Scientist: The target is a glutaredoxin family protein from Propionibacteriaceae: MWRRHRHDTTAPRSGESRPLDPPVEGRVVVVTRQGCHLCDEAIELVAQMREDHRDLVPEPTIVDVDTDEDLRSRWGDHVPVTFVDGTLIAYWTLDADTFMSALCDGPTLPAVLP

The starting binder is a nanobody: QLQLVESGGGLVQAGGSMRLSCAASGSTYNGKVGWHRQAPGKQRELVAAITDGRTTLDDSVKGRFTISRDNTKNTVYLQMNSLKVEDTAVYYCARPRLEGGVLTTYWGQGTQVTVSS

Where do they meet?

Colleague: The binder's Lys32, His36, Leu46, Ala49 and Pro96 surround target Trp92, while CDR3 reaches target His78 and Leu20. Framework Arg44 and Lys62 form salt bridges with target Asp77 and Glu41, respectively. Numbering is sequential along each chain, not an antibody scheme. All structures and outcomes here are computed, not measured. Each variant is compared with the reference, the best design so far.

Scientist: How does K32R alter recognition of the target?

Colleague: Predicted recognition worsens greatly. In CDR1, Lys32 lies against target Tyr91 and Trp92, hydrogen-bonding to the former's backbone and to target Thr93. Arginine's broader tip may fit poorly, but the variant has no reliable pose to confirm that.

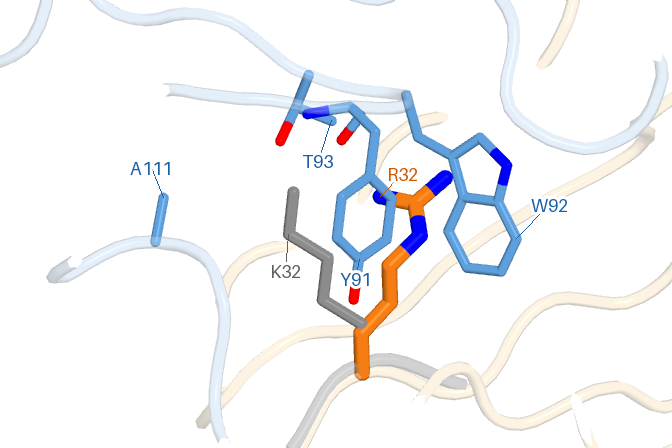
K32R laid onto the reference pose, with the old side chain gray, the new one orange, and target Tyr91, Trp92 and Thr93 blue. Each close-up shows one of several predicted models, with close polar atoms joined by dashes; only those that persist from model to model count as bonds in the text.

Scientist: Tell me whether K32L+T56N+T105N gains or loses affinity.

Colleague: It loses much of its predicted affinity. Binder Leu32 still meets target Tyr91 and Trp92 but cannot make lysine's hydrogen bonds. Both asparagines keep the threonines' partners, yet the binder shifts and its His36 loses a hydrogen bond to the target's Asp77 backbone. No substitution can be blamed alone.

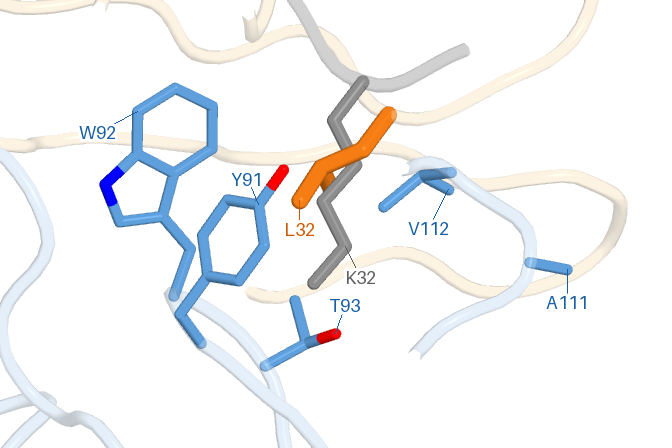
K32L with target Tyr91, Trp92 and Thr93.

Scientist: Would L103R be a gain or a loss for binding?

Colleague: A large predicted loss. Leu103 in CDR3 rests against target His78, and the variant cannot be placed with confidence. A charge may be unwelcome in this largely nonpolar patch.

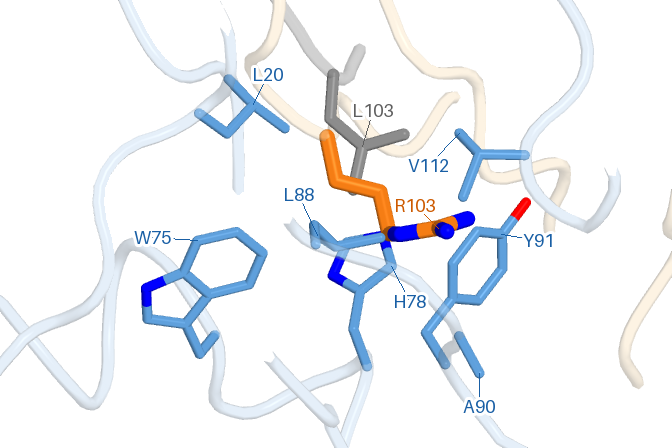
L103R laid onto the reference pose, with target Leu20, Trp75, His78 and Tyr91.

Scientist: Is K32F+L98Y+V102I a weaker or stronger partner?

Colleague: Weaker, the predictions suggest. The binder sits differently: its residue 32 leaves target Tyr91 and Trp92 for Leu56 and Cys104, and CDR3 residue 98 leaves a cluster of target leucines for His53, Asp97 and Met100. Binder Ile102 finds no lasting partner.

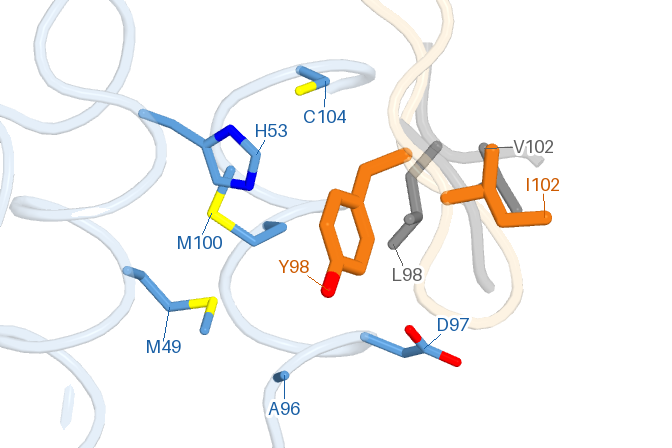
L98Y+V102I, with the old binder laid onto the new pose, near target His53, Asp97 and Met100.

Scientist: Does L57Y compromise binding relative to the reference?

Colleague: No, it's a predicted improvement, and L57Y is carried forward. Either side chain at this CDR2 position only grazes target Leu38, so local contacts don't explain it. Elsewhere, binder Val102, Tyr106 and Trp107 pick up target Arg18, Gly15 and Ser14, respectively, while binder Lys32 and Thr56 release target Thr93 and Leu38.

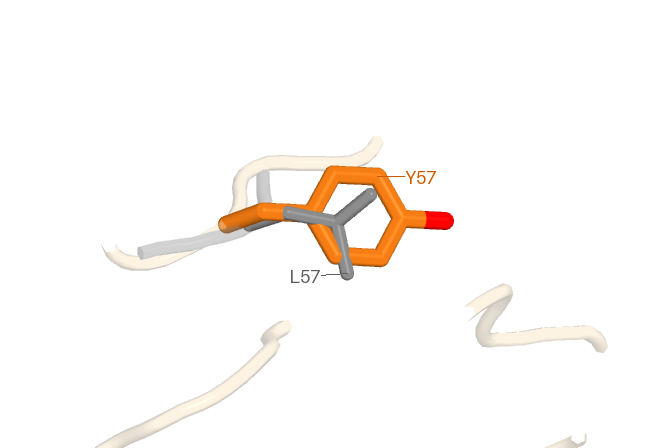
L57Y, with the old binder laid onto the new pose and no target residue close enough to draw.

Scientist: How does K32M+G101V+Y106T alter recognition?

Colleague: Modelled recognition worsens sharply, with no dependable pose. Methionine cannot supply binder Lys32's hydrogen bond to target Tyr91. In CDR3, valine adds bulk near target Leu20, and threonine removes the ring lying against target Gly15. Any of these could contribute.

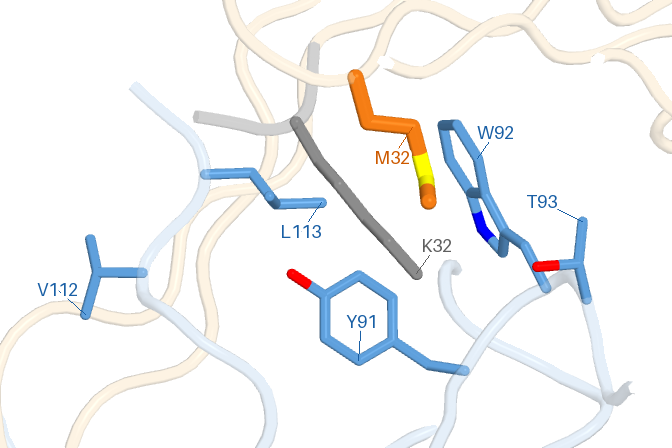
K32M with target Tyr91, Trp92 and Thr93.

Scientist: Does T56V+P96W+T104H gain or lose affinity?

Colleague: It is predicted to lose a great deal. Binder Val56 still meets target Thr93. In CDR3, Trp96 hydrogen-bonds to target His78 but lacks proline's contact with target Tyr91, and His104 lacks threonine's hydrogen bond to target Ser17. Binder His36 and Thr105 also lose hydrogen bonds, suggesting that the larger rings disturb their surroundings.

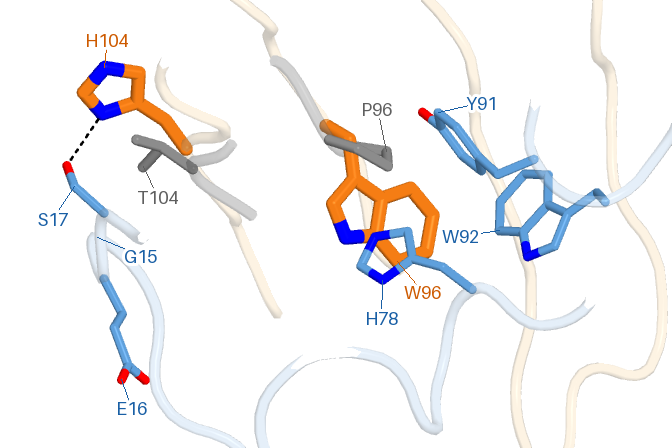
P96W+T104H with target Ser17, His78, Tyr91 and Trp92.

Scientist: Would G34F+D58E+Y106T be a gain or a loss?

Colleague: A large computed loss, with no trustworthy pose. Binder Gly34 and Asp58 only brush target Trp92 and His37, respectively, while binder Tyr106 covers target Gly15. Phenylalanine may crowd the tryptophan, though the substitutions aren't separated.

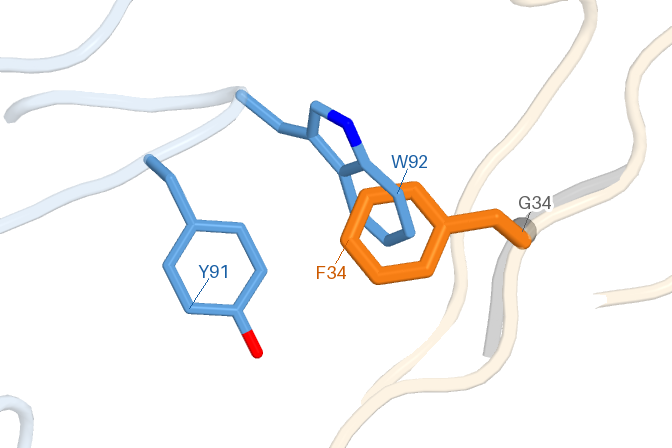
G34F laid onto the reference pose, with target Tyr91 and Trp92.

Scientist: Is V33A+T51E+G101L a weaker or stronger partner?

Colleague: Much stronger, by prediction, and all three join the reference. Ala33 in CDR1 skims target Trp92 as valine does, CDR2 position 51 still has no steady contact, and Leu101 in CDR3 grazes target Pro19 as well as Leu20. Binder Leu103 gains a backbone hydrogen bond to target Arg18 and binder Thr56 regains target Leu38, though binder Gln43 loses its hydrogen bond to target Arg33. The benefit may be indirect, and no single substitution earns the credit.

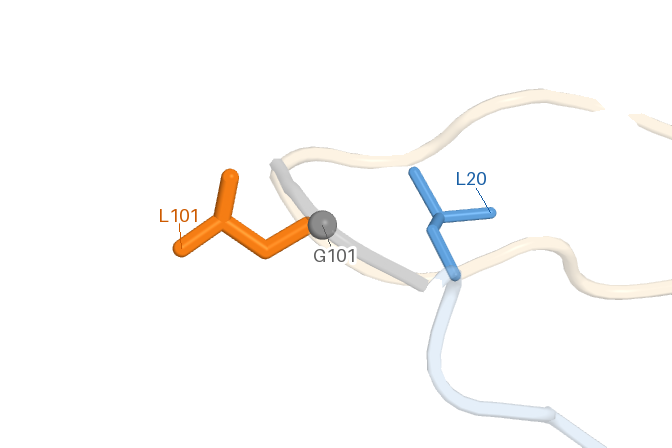
G101L with target Leu20.

Scientist: Does T104S compromise binding?

Colleague: Yes, predicted binding falls steeply. Serine keeps this CDR3 position's hydrogen bond to target Ser17 but loses the packing against target Gly15 and Ser17. Binder Leu103 also loses contacts with target Arg18, and binder Pro96 with target His78. Threonine's methyl group probably helps seat the loop.

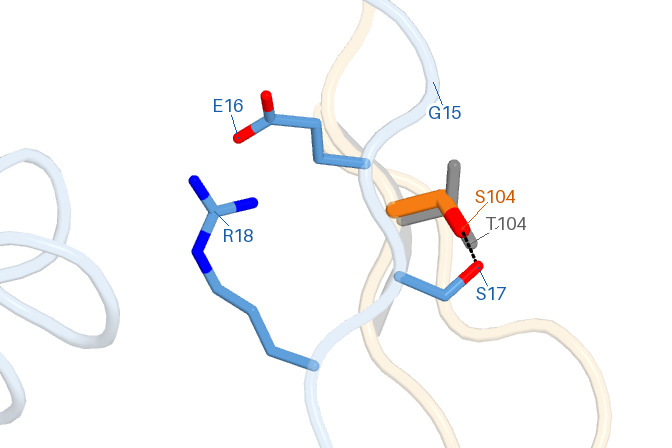
T104S with target Gly15, Glu16, Ser17 and Arg18.

Scientist: How does A33S+P96E+L98Y alter recognition?

Colleague: Predicted recognition is far worse. The binder shifts, and its residue 96 trades target His78, Tyr91 and Trp92 for Trp2 and a salt bridge with Arg18. Binder Ser33 grazes target Trp2, and binder Tyr98 exchanges target Val112 for Arg74. The new contacts apparently cannot make up for leaving the aromatic patch.

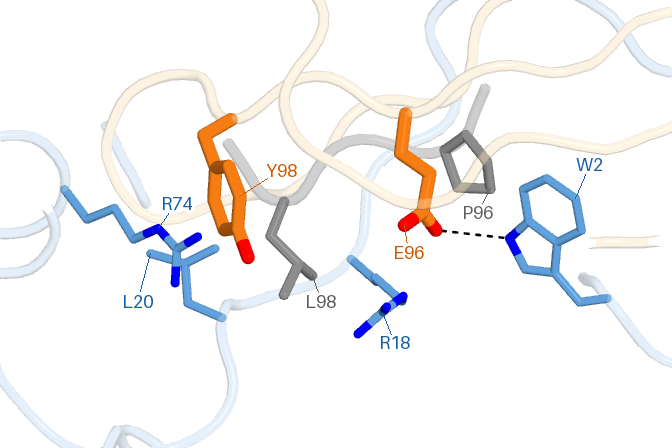
P96E+L98Y, with the old binder laid onto the new pose, near target Trp2, Arg18, Leu20 and Arg74.

Scientist: Tell me whether A33K+T56N+L103H gains or loses affinity.

Colleague: Its expected affinity drops heavily, and its placement is uncertain. Binder Leu103 nestles against target Arg18, His78 and Tyr91, where the more polar histidine may fit poorly. Lysine near target Trp92, or asparagine against target Leu38, could also matter.

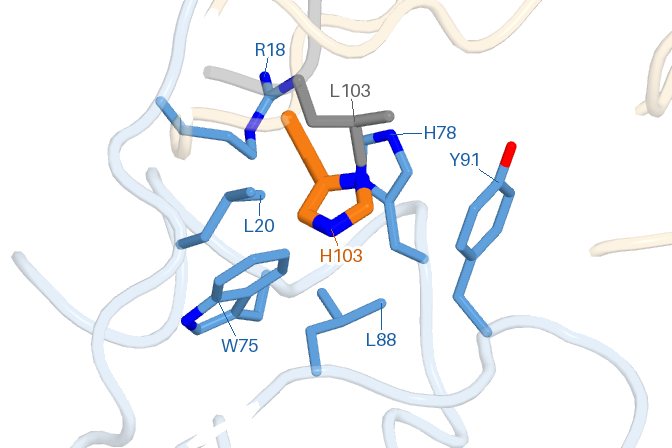
L103H laid onto the reference pose, with target Arg18, His78 and Tyr91.

Scientist: Would G34L+A49I+Y57F be a gain or a loss?

Colleague: A large predicted loss, without a settled pose. Binder Gly34 and Ala49 both sit by target Trp92, so enlarging them may take away its room. The effect of removing binder Tyr57's hydroxyl isn't isolated.

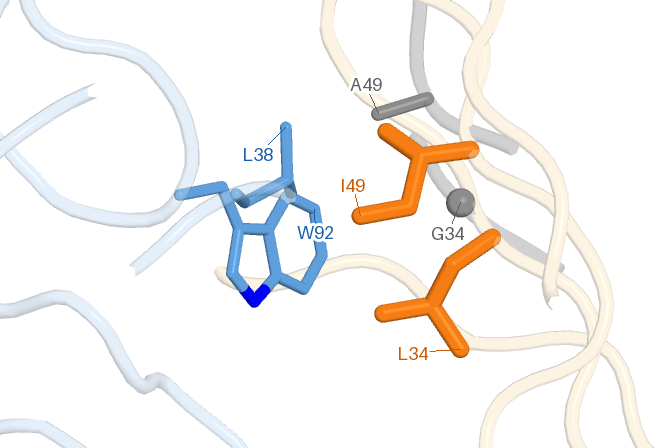
G34L+A49I with target Leu38 and Trp92.

Scientist: Is Y106R a weaker or stronger partner?

Colleague: Far weaker, as modelled. Tyr106 in CDR3 lies against target Gly15, whereas arginine makes no lasting contact. The binder shifts, and its Arg44 lets go of target Thr10 and Pro12. A flat ring plausibly suits the exposed backbone at a glycine.

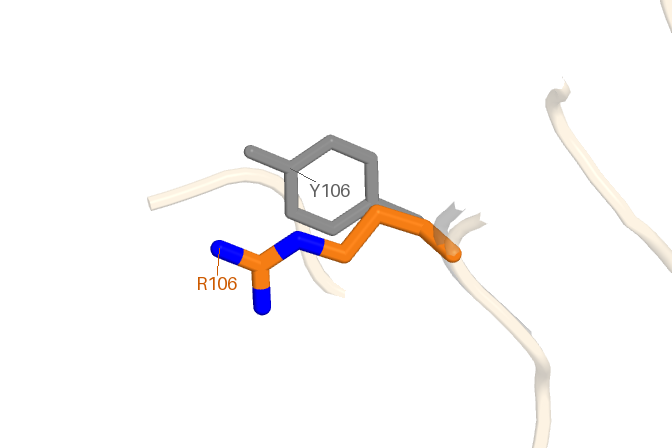
Y106R, with the old binder laid onto the new pose and no target residue close enough to draw.

Scientist: Does T104Y compromise binding?

Colleague: Yes, severely in the prediction. Tyrosine meets target Arg13 instead of Gly15 and Ser17, the pose shifts, and binder Gln43 and Arg44 lose their hydrogen bonds to target Asp66 and Thr10. Since serine also fares badly, this position seems to need threonine's compact, branched shape.

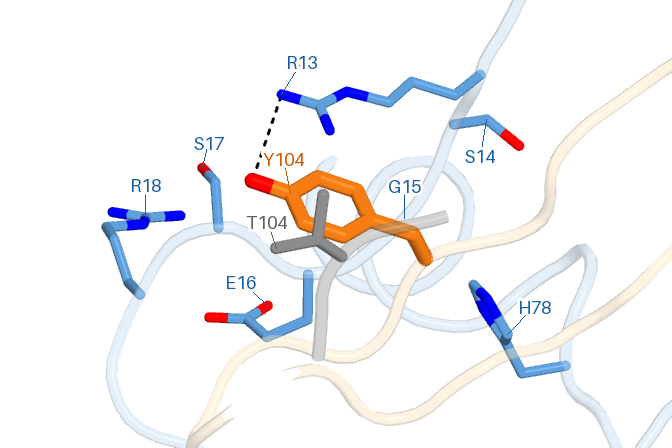
T104Y with target Arg13, Gly15 and Ser17.

Scientist: How does V102L alter recognition?

Colleague: Predicted recognition is essentially unchanged, so valine stays. Leucine at this CDR3 position keeps target Ser17 and swaps Arg18 for Pro19, apparently an even trade.

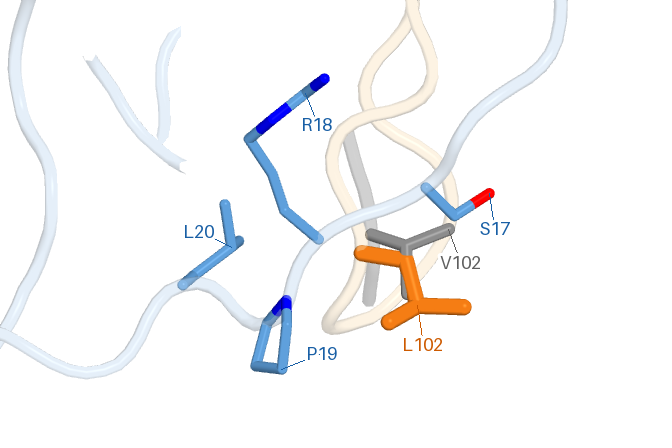
V102L with target Ser17, Arg18 and Pro19.

Scientist: Does K32W+G34S+A49N gain or lose affinity?

Colleague: It loses much of its computed affinity. The binder adopts another pose, and all three positions leave target Trp92. Binder Trp32 only skims target Arg18, and the other two brush target Ala11. Added bulk around the target's tryptophan is a plausible cause.

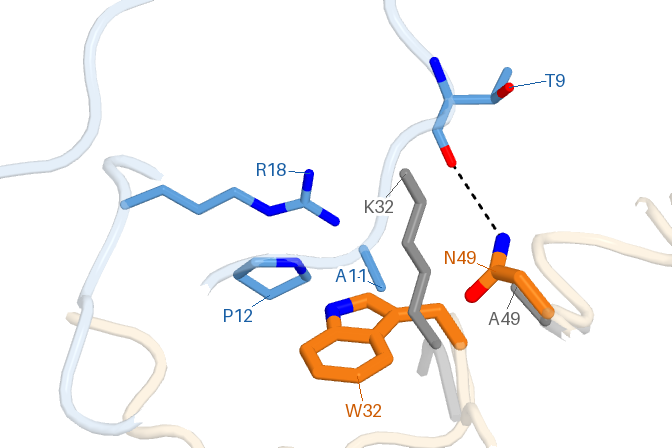
K32W+A49N, with the old binder laid onto the new pose, near target Thr9, Ala11, Pro12 and Arg18.

Scientist: Would V102Q be a gain or a loss?

Colleague: Neither one; predicted binding is about level, and valine stays. Glutamine lies against target Ser17 and Arg18 just as valine does, suggesting that this position tolerates polarity.

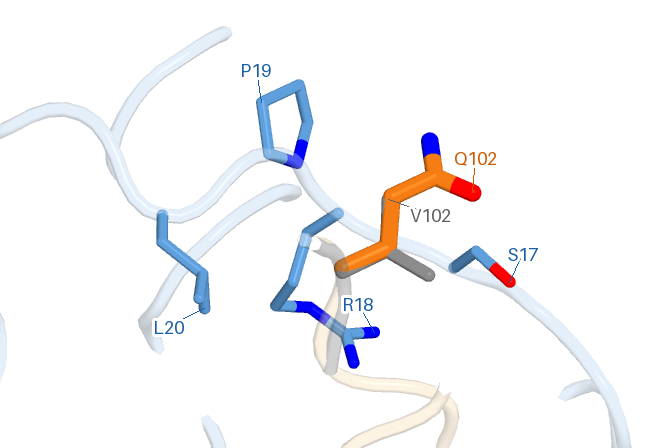
V102Q with target Ser17, Arg18 and Pro19.

Scientist: Which design is best overall?

Colleague: The one carrying V33A+T51E+L57Y+G101L, predicted to bind far better than the start, with a confidently modelled interface: QLQLVESGGGLVQAGGSMRLSCAASGSTYNGKAGWHRQAPGKQRELVAAIEDGRTTYDDSVKGRFTISRDNTKNTVYLQMNSLKVEDTAVYYCARPRLEGLVLTTYWGQGTQVTVSS

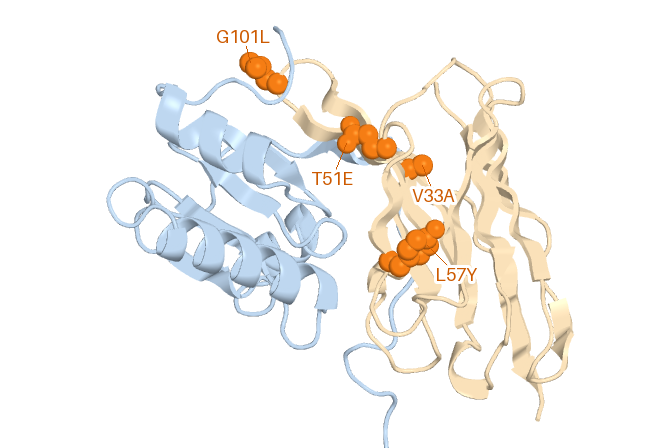
The final complex, with the target pale blue, the binder pale orange and side chains that differ from the start as orange spheres.

Scientist: What does this target want from a binder?

Colleague: The predictions favor a close fit around target His78, Tyr91 and Trp92. On the binder, that means lysine at 32 for a hydrogen bond to the target backbone, proline at 96 and leucine at 103 for nonpolar packing, and small residues at 34 and 49. The evidence for 34, 49 and 96 comes only from combined substitutions.

They also favor CDR3 running along target Gly15 to Arg18, held by backbone hydrogen bonds from binder Leu103 and Thr105, with threonine at 104 and tyrosine at 106. Framework His36, Arg44 and Lys62 add polar contacts, though no variant tests them. Binder Tyr57 and the trio of Ala33, Glu51 and Leu101 are favored despite little direct contact, while position 102 accepts valine, leucine or glutamine.

The predictions argue against crowding target Trp92, putting arginine at binder positions 32, 103 or 106, and either trimming or enlarging binder Thr104.